# A minibinder against a Cro/Cl family regulator, one mutant at a time

An isoleucine stood out near the start of a target helix, a hydrophobic knob among mostly polar and basic neighbours. The target was a Cro/Cl family transcriptional regulator from Enterobacterales, and its partner was a 93-residue minibinder. Every structure and binding outcome here came from computation, not from experiment.

Target sequence: MMTFTLRDYVSENGQVKAGKHLGVTQIAISKALRSGRHIFVNVSDGKVTAYETKPFPSKTKKQHGSSGFPAVCAQQDEV

Starting binder: SPKPRAYSEEEINEFVNTTTNEFEAKVDEAPEEELVEMVELAALGITDEMVPESAERAFDRLGRRMREELGERLPRRAYDVLRRNREEFRRRQ

Folding the sequences together gives this model.
Amino acid sequence: MMTFTLRDYVSENGQVKAGKHLGVTQIAISKALRSGRHIFVNVSDGKVTAYETKPFPSKTKKQHGSSGFPAVCAQQDEV
Amino acid sequence: SPKPRAYSEEEINEFVNTTTNEFEAKVDEAPEEELVEMVELAALGITDEMVPESAERAFDRLGRRMREELGERLPRRAYDVLRRNREEFRRRQ
């Protein structure tokens, strides 16, 4: 039983294989790596799963409705 | 933290083929902004994971496949994003 950060798992396997093993697209892997999310990958007996953690206590105190985030939030990833 | 590495010819082709298929799956249904984001995320996958020599080959082949397989079905901004990411990567080297 082995646990990796998503970053380390992707570095070892490449984004394509990481996506195939986790059942997501390669582009989804790229997005996750750039998000700052705390994602880990468990490998056991050929079985690959992922989970995400968050700090305790949580720091994600935002107003309801995403506090006016525009539909173009994806454009911020270009900078 | 992990460092970029050299990709083999087979790894580059696998990346390009898989990425092109993901674009194809969305190209006729997704709004322009989504297609542009997908291309940017693919470009960032190149620059985050590959040493310069491998990245150049990946950019070349991905750009060629986009033009040959998708053409004008992708918005001009998608092609611009790929080019700009490649240029920015070169500038940082």

That isoleucine, I27, lay against binder residues E22 and F23 from helix 1 and M38 and L41 from helix 2. Helix 1 also ran past target V16, K20, T25 and Q26, while acidic side chains on helix 2 paired with target R7, K31 and R34. Each mutant was built on the template, meaning the best binder up to that point.

## 1. T19G

With T19G, predicted affinity rose sharply. The threonine, in helix 1, had hydrogen bonded to target Q26, whereas glycine only grazed Q26 and I27. The binder shifted, its E49 gaining a hydrogen bond to the backbone of target Q15 and its R5 losing one to the backbone of target S11. The threonine had probably cost more in crowding than its hydrogen bond repaid. This mutant became the template.

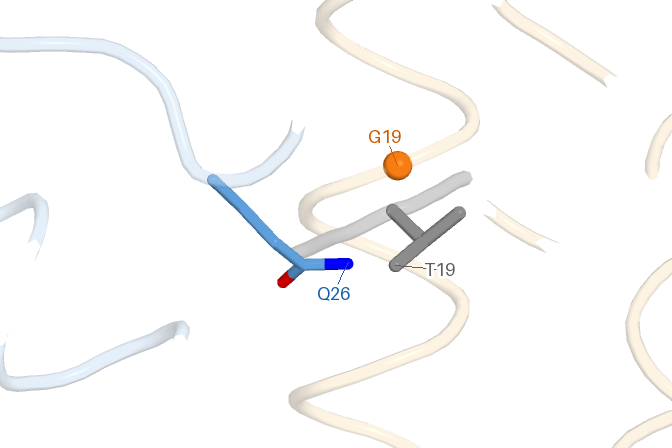
T19G beside target Q26, with the old side chain in gray, the new residue in orange and the target in blue. In every panel, a dashed line is a polar contact in that particular model; the description keeps to bonds found in a majority of the models.

## 2. E22K and L41F

Together, E22K and L41F were computed to be strongly unfavorable. Binder E22 had hydrogen bonded to the backbone of target Q26 and I27, and binder L41 had rested on target I27, S30 and K31. The mutant could not be placed reliably. Lysine cannot accept hydrogen bonds as a carboxylate does, and phenylalanine may have been too bulky, but the two effects could not be separated. Neither mutation was kept.

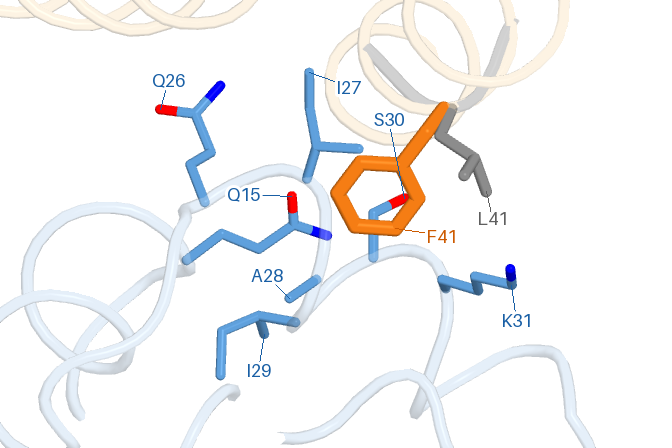
L41F laid onto the earlier pose, with target Q15 and Q26 through K31.

## 3. K3R

Predicted affinity rose with K3R, in the binder's N-terminal loop. The lysine had made no lasting contact, and the arginine merely brushed target S11. So faint a contact did not really explain the gain. The mutation joined T19G in the template.

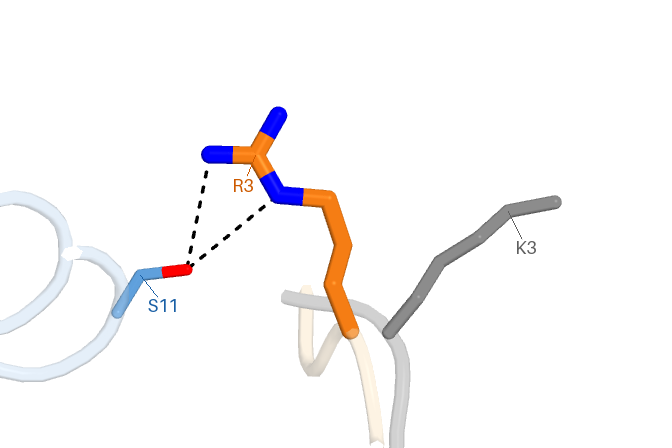
K3R with target S11.

## 4. F23V and G45Q

Combining F23V with G45Q made predicted affinity fall steeply. In helix 1, valine scarcely reached target I27, which the phenylalanine had covered. In helix 2, glutamine pressed against target Q15 and S30, which glycine had only skimmed. The backbone of binder F15 gained a hydrogen bond to target Q26, but binder E14 lost its salt bridge to target K20, and binder E49 lost its hold on target Q15. Thinner cover on I27, new bulk at position 45, or both could have been responsible. The template stayed as it was.

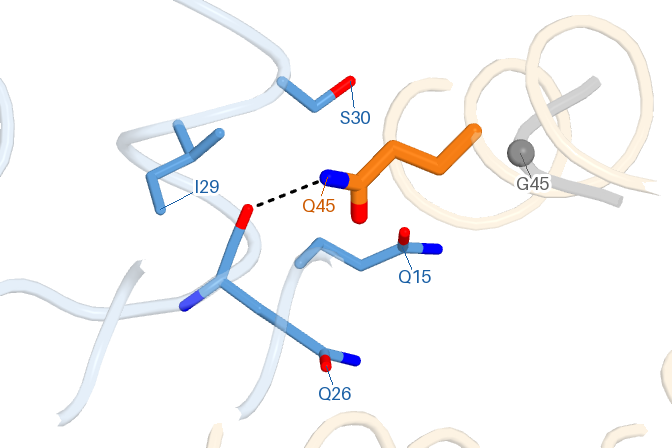
G45Q among target Q15, Q26, I29 and S30.

## 5. E22G

E22G was computed to be unfavorable. In this template the glutamate hydrogen bonded to target T25 and lay against T25 and I27, and glycine held none of these contacts steadily. Losing that anchor was the likely cost, perhaps along with some helix stability. The glutamate was retained.

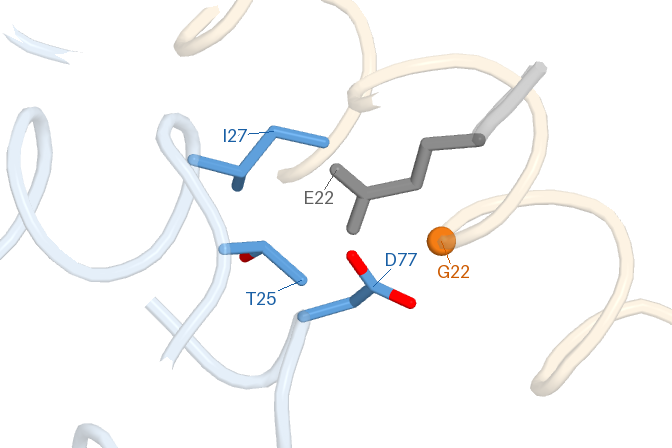
E22G with target T25, I27 and D77.

## 6. G19N

Predicted affinity fell a long way with G19N. Where glycine had made only glancing contact with target Q26 and I27, asparagine formed a hydrogen bond to Q26, as the original threonine had. Both bonded residues therefore fared much worse than glycine, which suggested that room for the target mattered more here than a polar partner. G19 remained in the template.

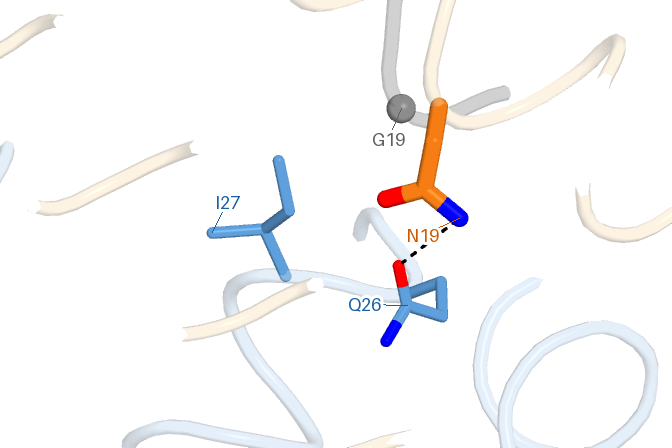
G19N next to target Q26 and I27.

## 7. F23R

The F23R mutation was computed to be highly unfavorable. The phenylalanine had sat against target I27, and with arginine no trustworthy complex emerged. A flexible, charged side chain was presumably a poor cover for the isoleucine, and it brought positive charge toward an already basic site. It was not carried forward.

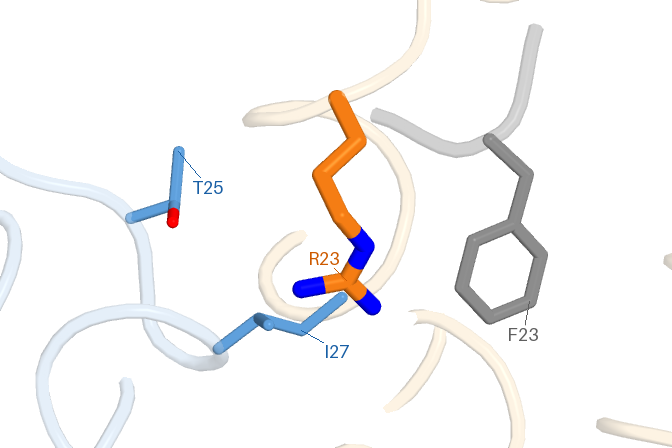
F23R superimposed on the earlier pose, with target T25 and I27.

## 8. E22R

With E22R, predicted affinity fell sharply. The glutamate had engaged target T25 and I27, but the mutant had no dependable binding mode to compare. Target T25 leads into the helix bearing Q26 and I27, and the exposed backbone amides at the start of a helix generally welcome negative charge, so a reversal there was plausibly costly. The template was unchanged.

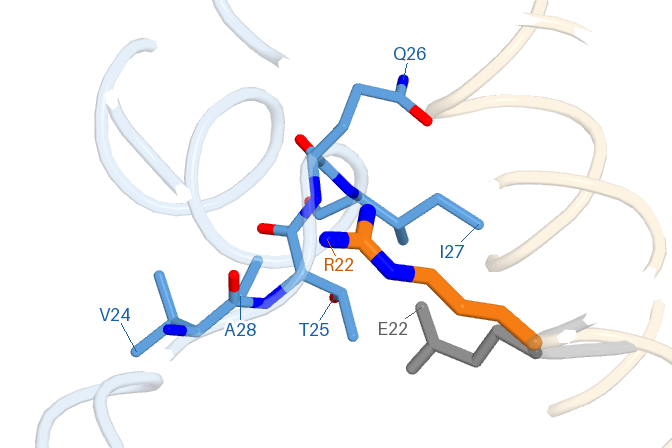
E22R laid onto the earlier pose, beside target V24 through A28.

## 9. E14L and E22Q

The pair E14L and E22Q was computed to be very unfavorable. Binder E14 had leaned on target V16 and formed a salt bridge with target K20, while binder E22 had hydrogen bonded to target T25. The mutant's placement was too uncertain for contacts to be read. Both mutations removed negative charge from helix 1, a likely cause, though neither could be blamed alone. Both were dropped.

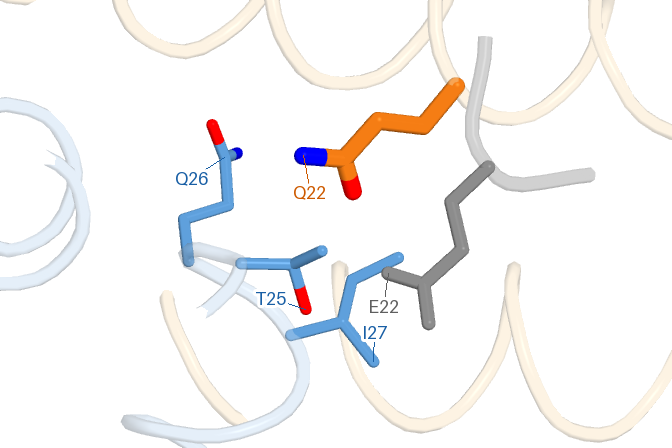
E22Q with target T25, Q26 and I27.

## 10. F15Y and F23I

Combining F15Y with F23I made predicted affinity rise steeply. The tyrosine kept the ring's contacts with target V16 and Q26, reached target Q15 as well, and hydrogen bonded through its backbone to Q26. Isoleucine took over the contact with target I27. Binder E22 no longer nestled against I27, but binder E49 gained a salt bridge to target R7 and moved its hydrogen bond from the backbone of target Q15 to the side chain.

The binder seemed to have seated better across the site, although the credit could not be divided between the mutations. Both entered the template.

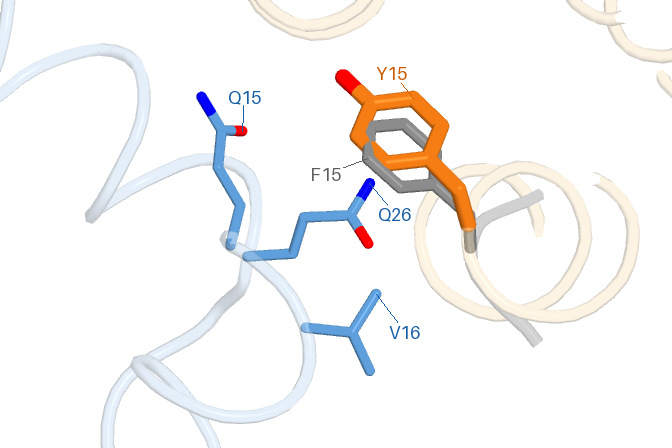
F15Y among target Q15, V16 and Q26.

## 11. E22H

E22H brought a large fall in predicted affinity. In the new template, the glutamate hydrogen bonded to the backbone of target Q26 and I27. Histidine bonded to target T25 instead and lay against T25 and I27, and the binder moved. New contacts appeared, including binder A42 with target I27, but binder Y15, T18 and E49 let go of target Q15, V16 and R7, respectively. A mostly neutral ring apparently could not cap the target helix as the carboxylate had, and the template kept E22.

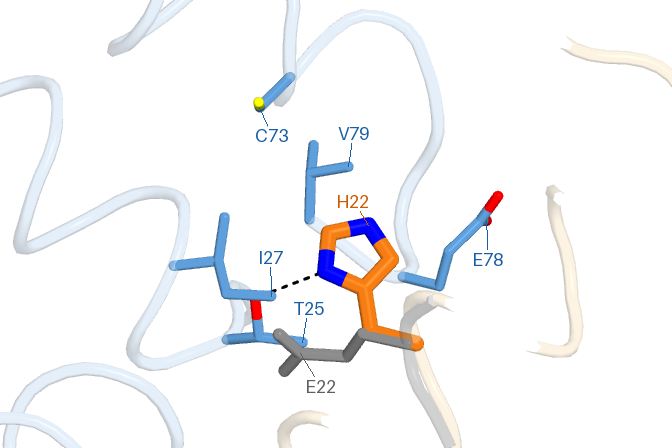
E22H with the old binder laid onto the new pose, showing target T25, I27, C73, E78 and V79.

## 12. E14R and Y15S

The mutant carrying E14R and Y15S was computed to be strongly unfavorable. It gave no convincing pose, leaving only the old contacts to reason from. Arginine put a positive charge where glutamate had paired with target K20, and serine removed the ring that had spanned target Q15, V16 and Q26. Either might have been enough to unseat helix 1. Neither was adopted.

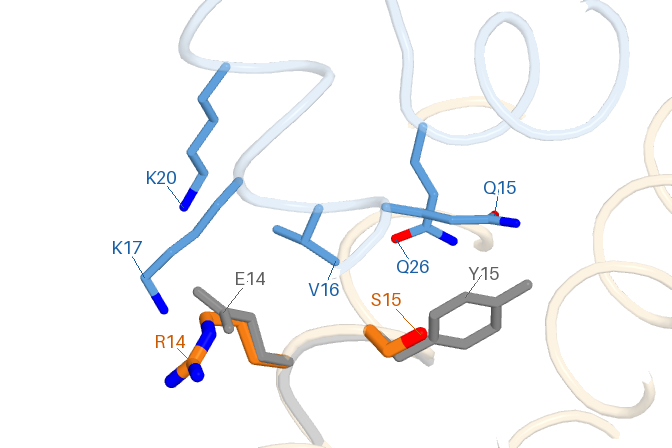
Y15S and E14R laid onto the earlier pose, with target Q15, V16, K17, K20 and Q26.

## 13. E22D

Predicted affinity fell markedly with E22D. Aspartate still touched target T25 and bonded to the backbone of target Q26, but the bond to the I27 backbone was gone. Binder E49 also traded its salt bridge with target R7 for a hydrogen bond to the backbone of target Q15. With the charge preserved and the side chain just one methylene shorter, the result implied that reach mattered too. The template stood.

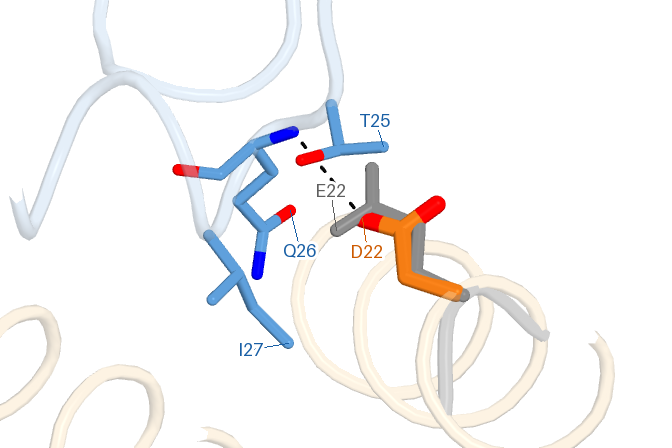
E22D with the old binder laid onto the new pose, beside target T25, Q26 and I27.

## 14. E49S

In helix 2, E49S was computed to be unfavorable. The glutamate had formed a salt bridge with target R7 while lying along target Q15 and hydrogen bonding to it. Serine only just reached Q15, and was probably too short, as well as lacking the charge, to link the two. E49 was retained.

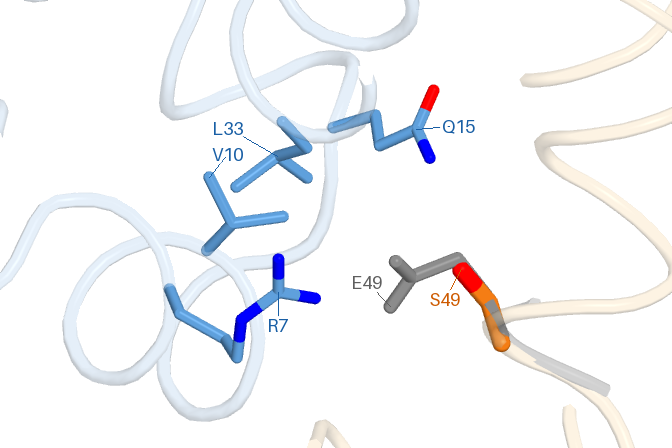
E49S with target R7, V10, Q15 and L33.

## 15. Y15M and E49D

With Y15M and E49D together, predicted affinity fell heavily. Methionine preserved the backbone hydrogen bond to target Q26 but lost the ring's close fit against target Q15, V16 and Q26. Aspartate gave up the bonds to target R7 and Q15, making only faint contact with V10 and Q15. The pose shifted, bringing binder E22 against target I27. Both mutations shed contacts, so both may have contributed, and neither was kept.

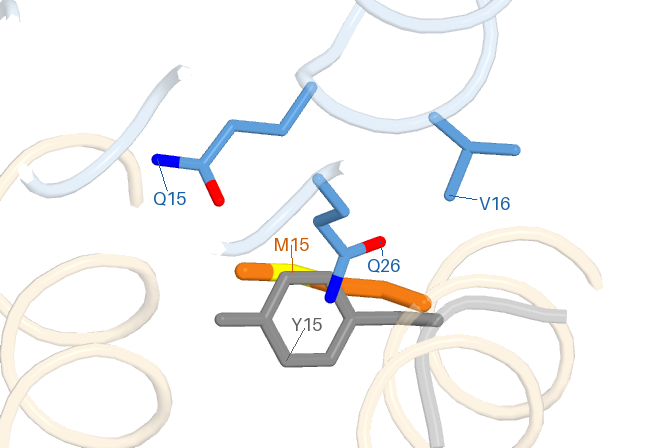
Y15M beside target Q15, V16 and Q26.

## 16. E22S

E22S was computed to be highly unfavorable. Serine stayed against target T25 but did not bond to the backbone of Q26 or I27. The rest of the interface rearranged much as it had with histidine, including the loss of the salt bridge between binder E49 and target R7. A short hydroxyl seemed to offer neither the reach nor the charge of glutamate. The template was left unchanged.

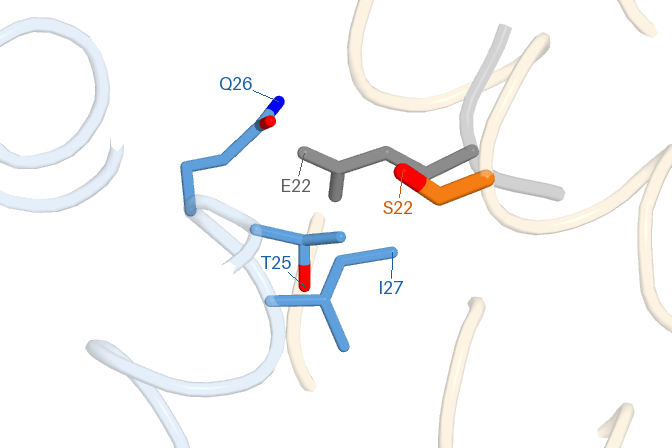
E22S with target T25, Q26 and I27.

## What this target wants from a binder

The best design was mutant 10, which carried K3R, F15Y, T19G and F23I. Its interface was modelled with confidence, and its predicted affinity was far above that of the start.

Final binder: SPRPRAYSEEEINEYVNTGTNEIEAKVDEAPEEELVEMVELAALGITDEMVPESAERAFDRLGRRMREELGERLPRRAYDVLRRNREEFRRRQ

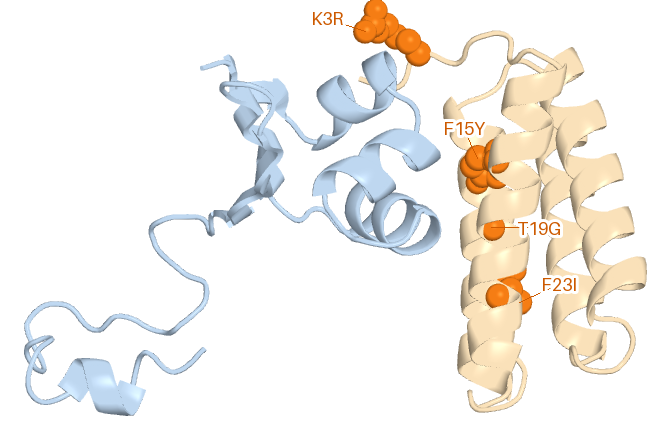
The final complex, with the target in pale blue, the binder in pale orange and the side chains that differ from the start as orange spheres.

The predictions favored, most consistently, a glutamate at binder position 22, with the charge and length to meet the backbone of target Q26 and I27. Glycine, arginine, histidine, aspartate and serine each lowered predicted affinity on their own. Nearby, the models preferred glycine at 19 to threonine or asparagine, and a sizeable hydrophobic side chain at 23 against target I27, where arginine fared badly. An aromatic ring at 15 suited the surface formed by target Q15, V16 and Q26, although the advantage of Y15 and I23 was seen only as a pair.

Around that centre, the predictions favored acids facing the target's basic residues. Binder E49 with target R7 was supported by a single mutation, and binder E14 with target K20 only by double mutants. Binder E37 and D48 paired with target K31 and R34, while binder M38, L41 and L44 lined the target helix from I27 to R34, but none of these was tested alone. Arginine at binder position 3 helped for no clear structural reason.

The changes to avoid, by these predictions, were shortening, neutralizing or reversing the interface glutamates, putting charge in the hydrophobic cover over target I27, and filling the space at binder position 19, or possibly 45, even when doing so added a contact.